The target is an aldo/keto reductase from Lactobacillaceae, and the sequence may be one domain of it: MALEHAEVGNAINKSGIKREDIFLTTKAQTSGYRETKKGIDESLIRAQQDYFDLMIIHWPMSDSLGTYQALEEAYQAGKLRSIGLSNFNHDQVNEIMNNFDTKPVVDQIETSVFKQQKKMHKYLIENNIVHESWSPLGEG
The binder is a nanobody, numbered like the target simply by position along the chain, and its starting sequence is: EVQLVESGGGLVQAGESLRLSCAASGSTSGIHTMGWYRQPPGKQREGVAAIYRNGSTVYAESVKGRFAISKANAKNTVYLQMNSLRPEDTAVYYCKVFVRGERYWGQGTQVTVSS

Here is the predicted structure of the unmutated complex.
């Protein structure tokens, strides 16, 4: 993770492309307010960037409300331009929606061969949250 | 166009303090971030600290608790208070301002910390 951020940052800074024309996404893998606040700051420093366009909470964990609070504060500060979720189910997304004014823009959810996500997809669309599907076997 | 004027570098012994300052002039309305990067000898430039419009800050882990960034909005000036300096803090320090999608850099000021 640390080397990936530094390599991406170096590439962006050498590219000659205006930062506003680049959409930079990263993931938060911490849980709780303090650890997530620290992780966001460390990611900005390693990436040598003033902001991320999107930061996604990688997994729901023991303190997702604390995690989201840190992301919302970072959004308000200008450190993030948008917040996303990954692997949050309906109840977990609803808990976020009930406790925070800043809505997530995406929820990335694993889709298995035997599992349909239509109810979740409808819920996300009704709340203007983009549904992105991913597969553990999806390569390249 | 934004112009940056840095000051405050120098040679100090480990454990001492320095204060860097950087004044921004020109088209400075709408500044998103002001901050400091450094380039240690033989290494790539790395971020040290930044301060956002609302006063929120960010610090590299290696300087957290020792360095403090602040700003004077009326003067478009950012400061870096560097306490408990260590030889590994030796670097050229660059002021940076990010505004309207563009980065502006100072000329750099040398900070050398002897053991």
């Amino acid at each position: 993770m640390a080397l990936e951020h530094a390599e991406v940052g170096n590439a962006i800074n050498k590219s000659g492309i205006k930062r506003e024309d680049i959409f930079l996404t990263t993931k938060a893998q911490t849980s709780g307010y303090r650890e997530t606040k620290k992780g966001i700051d460390e990611s900005l420093i390693r990436a040598q960037q003033d902001y991320f366009d999107l930061m996604i909470i990688h997994w729901p964990m023991s303190d997702s409300l604390g995690t989201y609070q840190a992301l919302e504060e970072a959004y308000q500060a200008g450190k993030l331009r948008s917040i996303g979720l990954s692997n949050f189910n309906h109840d977990q997304v609803n808990e976020i929606m009930n406790n925070f004014d800043t809505k997530p823009v995406v929820d990335q959810i694993e889709t298995s061969v035997f599992k349909q996500q239509k109810k979740m997809h409808k819920y996300l669309i009704e709340n203007n949250i983009v549904h992105e599907s991913w597969s553990p076997l999806g390569e390249g | 166009e934004v112009q940056l004027v840095e000051s405050g570098g120098g040679l100090v012994q480990a454990g001492e303090s320095l204060r860097l300052s950087c004044a921004a002039s020109g088209s400075t309305s709408g500044i998103h971030t002001m901050g400091w990067y450094r380039q240690p000898p033989g290494k790539q430039r790395e971020g040290v600290a930044a301060i956002y419009r609302n006063g929120s800050t960010v610090y590299a882990e290696s300087v957290k608790g020792r360095f403090a960034i602040s700003k004077a909005n009326a003067k478009n000036t950012v400061y870096l208070q560097m306490n408990s300096l260590r030889p590994e803090d030796t670097a050229v320090y660059y002021c940076k301002v990010f505004v309207r999608g563009e980065r502006y850099w100072g000329q750099g000021t040398q900070v050398t910390v002897s053991s």
Each structure here is a computer model, and each effect on binding is a computed judgement of how convincing the predicted interface looks, not a laboratory measurement.

What happens if Y52, in the nanobody's CDR2, becomes arginine? In the parent sequence, the Y52 side chain hydrogen-bonds to the backbone of the target's D50 and packs against D50, G78 and K79. The substitution Y52R trades an aromatic ring for a long, positively charged chain. It is predicted to be strongly harmful: the model no longer finds a placement it trusts, so there are no new contacts to read. A likely reason is the loss of tyrosine's broad aromatic surface. The parent sequence stays as it was.

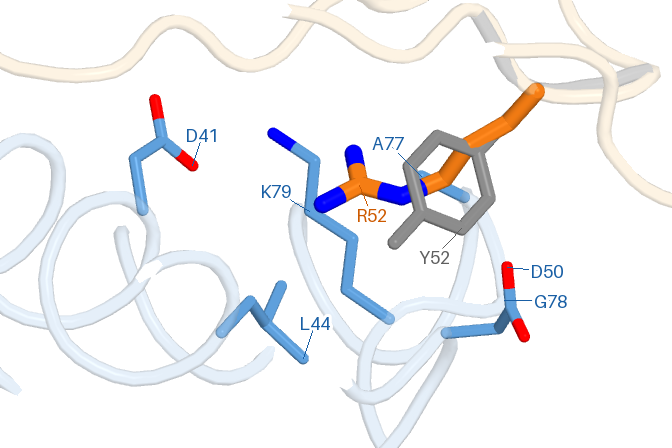
Y52R laid onto the earlier design's pose, with the old side chain in gray, the new one in orange and target residues including D50, G78 and K79 in blue. The close-ups each come from a single predicted structure, whose polar contacts are dashed; the description keeps to bonds found in a majority of the models.

Now consider T33 in CDR1, a small residue that packs against the target's D50. Would histidine, larger and able to carry some positive charge, suit a spot beside an acid? The variant T33H is predicted to be highly deleterious, again leaving no reliable placement. Size is the probable problem, since histidine is much bulkier than threonine. T33 is kept.

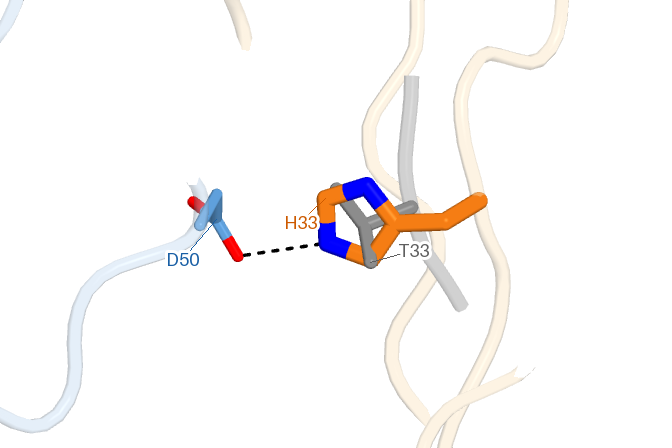
T33H beside the target's D50.

F98 sits in CDR3 and packs against the target's R19, D50 and Y51. What should we expect if this large, greasy ring is replaced by glutamate, a negatively charged residue, in F98E? The modelled interaction gets plainly stronger, and F98E is carried into the parent sequence. E98 still packs against Y51, but it now lies near D50, which has the same charge. Elsewhere, the binder's R103 gains packing on R19, E102 comes near the like-charged E20, and H32 loses its packing on D50. These mixed changes do not really explain the gain.

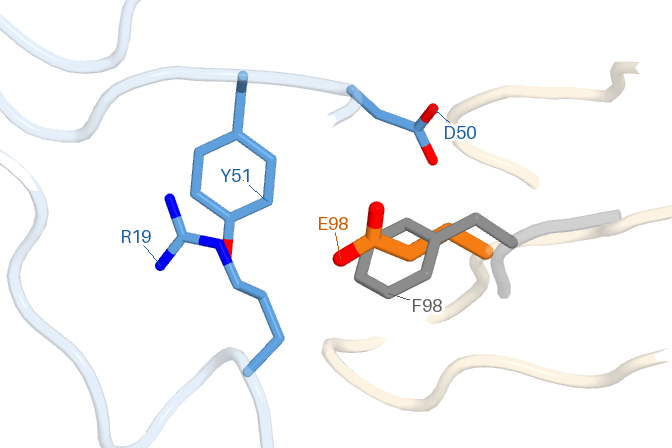
F98E near the target's R19, D50 and Y51.

Next is S56 in CDR2, which sits at the edge of the interface with only light contact to the target's A77 and K79. Could a longer side chain reach more of the surface? S56R tests that with arginine. It is predicted to be severely harmful, and the model offers no dependable pose. One plausible reason is charge: arginine and the nearby K79 are both positive. S56 remains.

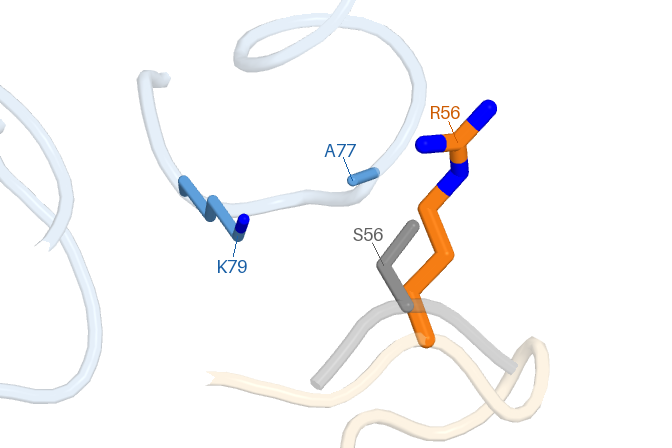
S56R near the target's A77 and K79.

N54, also in CDR2, packs against the target's A77. Alanine is a small, nonpolar partner, so would a nonpolar leucine be a better match than asparagine? The variant N54L is predicted to be deleterious, by a clear margin though without losing the pose. L54 no longer packs on A77 and only grazes Q76, while E102 moves away from E20. The lost packing on A77 probably matters, and leucine's greasier character does not make up for it. The parent sequence keeps N54.

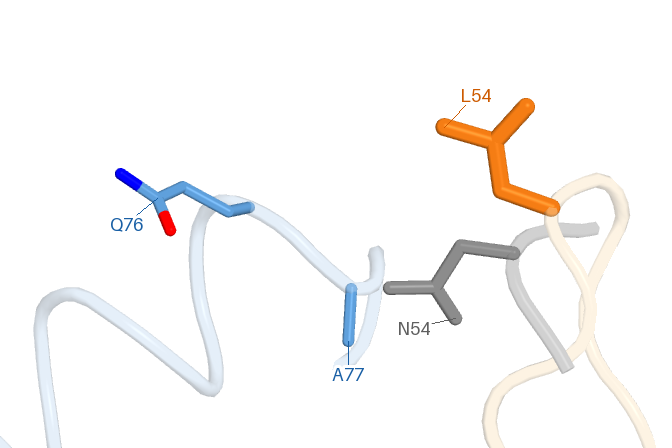
N54L near the target's Q76 and A77.

Return to position 33. In the current parent sequence, T33 both hydrogen-bonds to the target's D50 and packs against it. T33S removes a methyl group but keeps the hydroxyl. Does so small a trim matter? It is predicted to be beneficial, a plain improvement, and S33 joins E98 in the parent sequence. S33 keeps both contacts with D50. In addition, H32 packs on D50 again, and the backbone of G101 gains a hydrogen bond with the backbone of R19. Perhaps the smaller residue lets its neighbors settle better while preserving the polar contact.

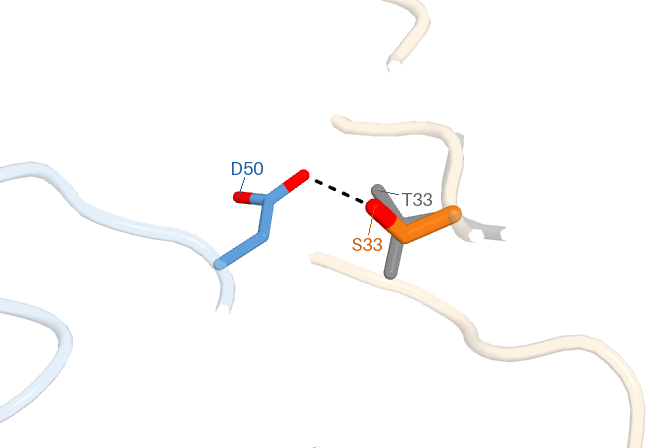
T33S beside the target's D50.

What if Y52 loses its side chain altogether? It still hydrogen-bonds to the backbone of the target's D50 and packs on D50, G78 and K79. Y52G leaves only a hydrogen atom in its place. The modelled interaction becomes far weaker, with no pose the model can stand behind. Glycine has no side chain to supply any of those contacts, which is probably enough to account for the result. Y52 stays.

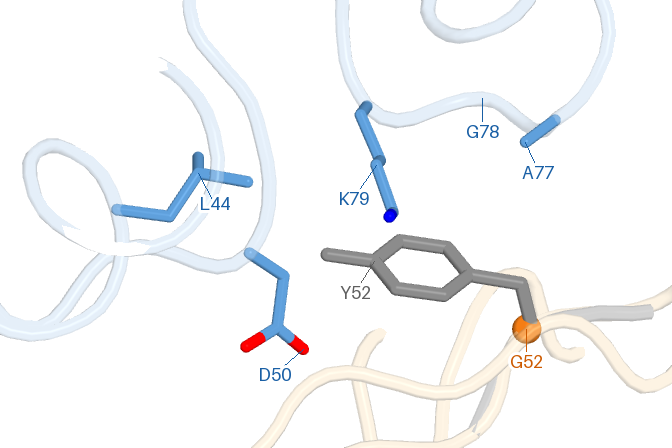
Y52G laid onto the earlier design's pose, near the target's D50, G78 and K79.

Y59 lies toward the end of CDR2, with only a light touch on the target's I45. Since isoleucine is greasy, how would leucine compare with tyrosine here? Y59L is predicted to be neutral. L59 makes the same slight contact with I45, so there is probably little at this position to gain or lose. The variant is not adopted.

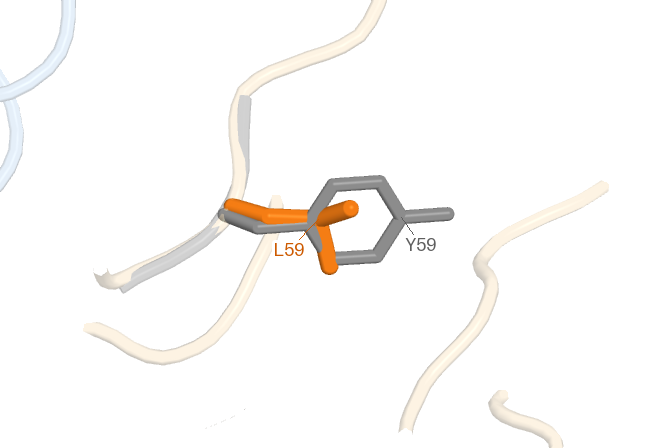
Y59L, where no target residue is close enough to be drawn.

R100, in CDR3, comes only loosely near the target's E20. R100K swaps one positively charged residue for another, slightly shorter one. Is the difference felt? The substitution is predicted to be harmless, with no real change either way. K100 keeps the same faint contact with E20, and the conserved charge fits that result. The parent sequence keeps R100.

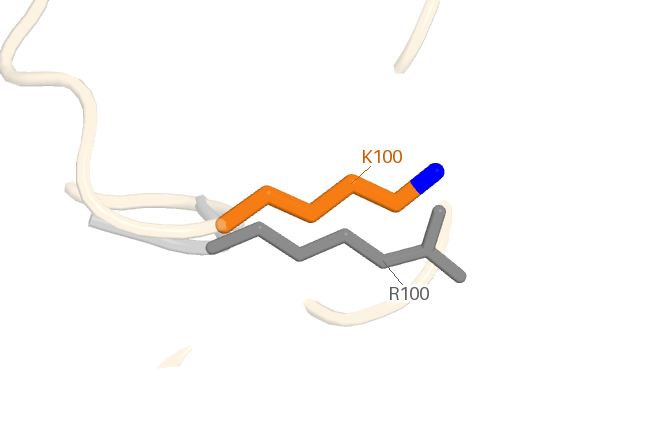
R100K, where no target residue is close enough to be drawn.

K96, another CDR3 residue, forms a salt bridge with the target's D50. Asparagine is polar and can still hydrogen-bond, but it carries no charge. Is polarity enough? K96N is predicted to be profoundly harmful, and the trusted pose disappears. The likely cause is the loss of the positive charge that pairs with D50. K96 is retained.

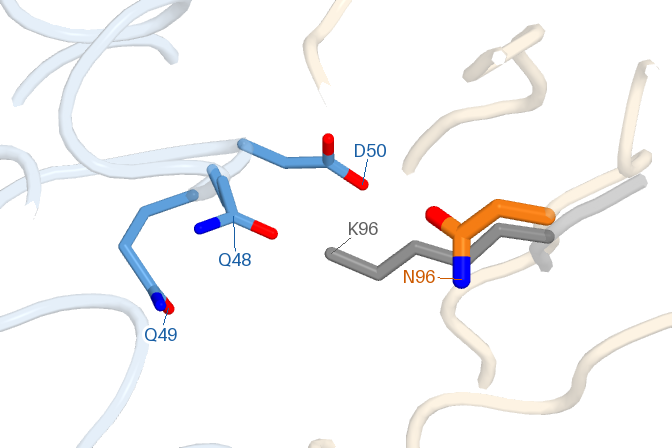
K96N near the target's Q48, Q49 and D50.

R103, also in CDR3, makes several contacts at once: its side chain hydrogen-bonds to the target's N13 and to the backbone of I17, and it packs on R19. Could leucine hold on through packing alone? R103L is predicted to be very damaging, with no credible placement left. Leucine's side chain can neither hydrogen-bond nor carry charge, so it cannot replace what arginine does. R103 stays.

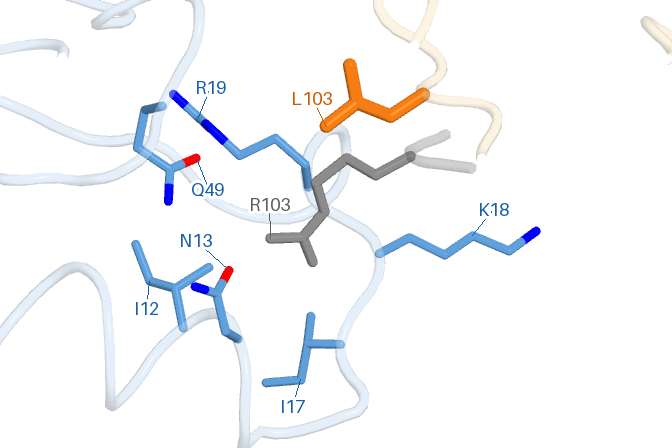
R103L near target residues including N13, I17 and R19.

Might histidine succeed at position 52? Like tyrosine it is aromatic and can hydrogen-bond, but its ring is smaller. The residue it replaces still contacts the target's D50, G78 and K79. Y52H is predicted to be strongly deleterious, and again no pose earns confidence. Some aromatic character is evidently not sufficient in the model; tyrosine's larger ring, with its hydroxyl, may be what counts. Y52 is kept once more.

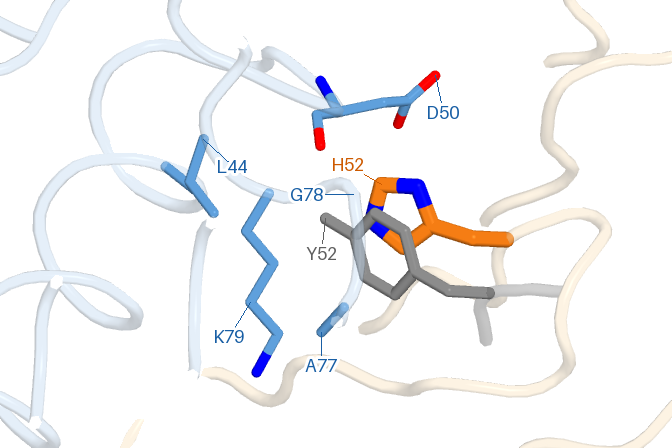
Y52H near target residues including D50, G78 and K79.

V58 in CDR2 packs against the target's D41, I45 and K79. Phenylalanine is also nonpolar and offers more surface. Does V58F improve the packing? The modelled interaction weakens drastically, and the pose is lost. Phenylalanine is much larger than valine, so the likeliest explanation is that it does not fit. The parent sequence keeps V58.

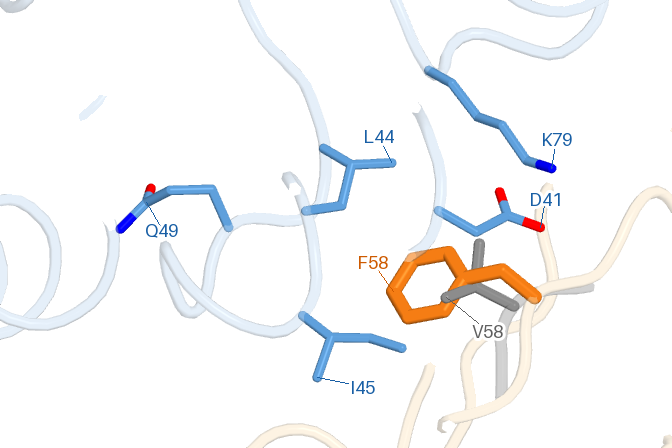
V58F near target residues including D41, I45 and K79.

If trimming threonine to serine is tolerated at position 33, can the trimming go further? S33 hydrogen-bonds to the target's D50 and packs on it, and S33G removes the side chain entirely. This is predicted to be extremely harmful, with no reliable pose remaining. Glycine lacks the hydroxyl, so the polar contact with D50 cannot be made by a side chain. S33 stays.

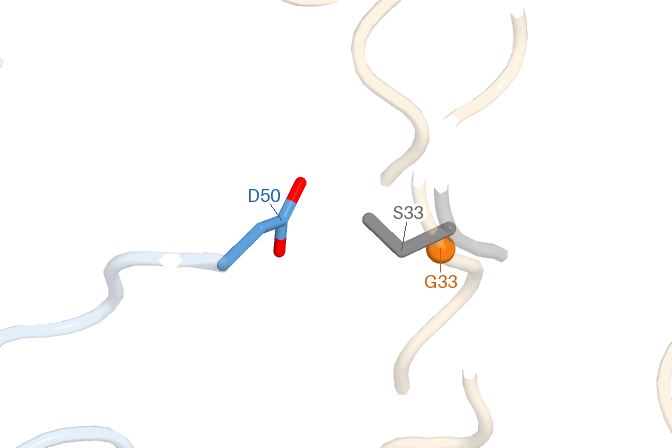
S33G beside the target's D50.

R103 still holds the target's N13, the backbone of I17 and R19. Leucine lacks hydrogen-bonding ability, but histidine has it, in a shorter side chain. Is R103H a workable compromise? It is predicted to be badly deleterious, and the model cannot settle on a pose. Histidine is shorter than arginine and less reliably charged, so reach and charge both probably matter. R103 is retained.

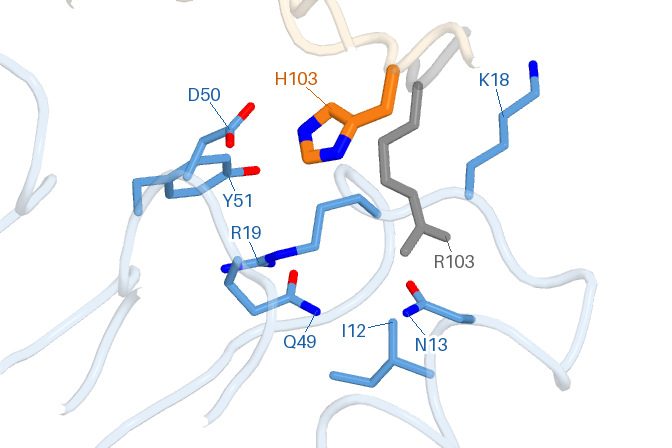
R103H near target residues including N13, R19 and D50.

What if position 98 goes back to phenylalanine, now that S33 is in place? E98 packs on the target's Y51 and sits near the like-charged D50, so E98F would remove that apparent clash of charges. Yet it is predicted to be greatly harmful. F98 packs on R19, D50 and Y51, and R103 gains a salt bridge with D50 and a hydrogen bond to the backbone of Q48. Against that, S33 loses its packing on D50, and G101 loses its backbone hydrogen bonds with R19 and E20. The contacts alone do not show why the losses should outweigh the gains. E98 stays.

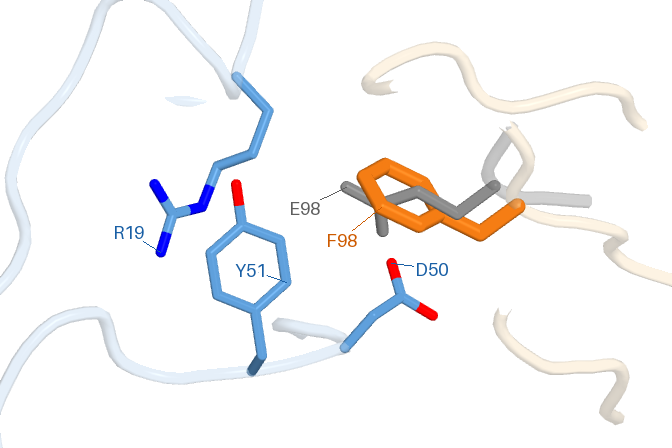
E98F near the target's R19, D50 and Y51.

The overall best is therefore the starting nanobody with F98E and T33S, predicted to be far better than the start, though the model is only moderately confident in its interface: EVQLVESGGGLVQAGESLRLSCAASGSTSGIHSMGWYRQPPGKQREGVAAIYRNGSTVYAESVKGRFAISKANAKNTVYLQMNSLRPEDTAVYYCKVEVRGERYWGQGTQVTVSS

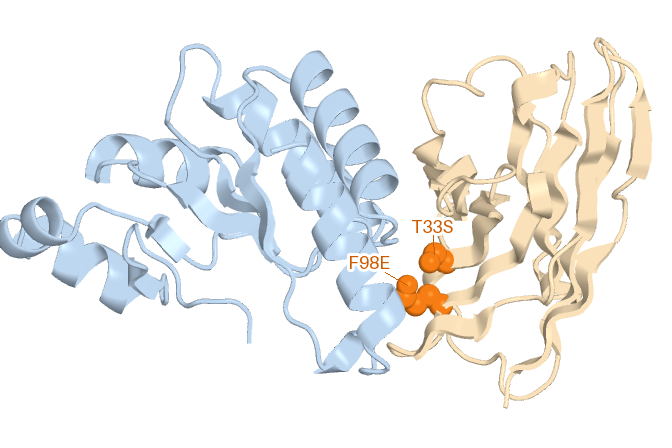
The whole final complex, with the target in pale blue, the binder in pale orange and the side chains that differ from the start as orange spheres.

What does this target want from a binder? The predictions favor a cluster of contacts around the target's D50. Position 96 needs a positive charge to pair with it, and position 33 a small side chain with a hydroxyl: serine is favored over threonine, while histidine and glycine both fail. Position 52 calls for tyrosine itself, as arginine, glycine and histidine all lose the pose. Position 103 wants arginine's long, charged, hydrogen-bonding side chain, which neither leucine nor histidine replaces.

Around this core, position 58 favors compact, nonpolar valine over bulky phenylalanine, and position 54 prefers asparagine to leucine. Position 98 favors glutamate over phenylalanine in both comparisons, though the contacts leave the reason open. Positions 59 and 100 tolerate the one similar swap tried at each, so they look like poor places to seek large gains. What the predictions advise against is extra bulk at 33 or 58, arginine at 56 near the target's K79, and giving up the charge at 96 or 103.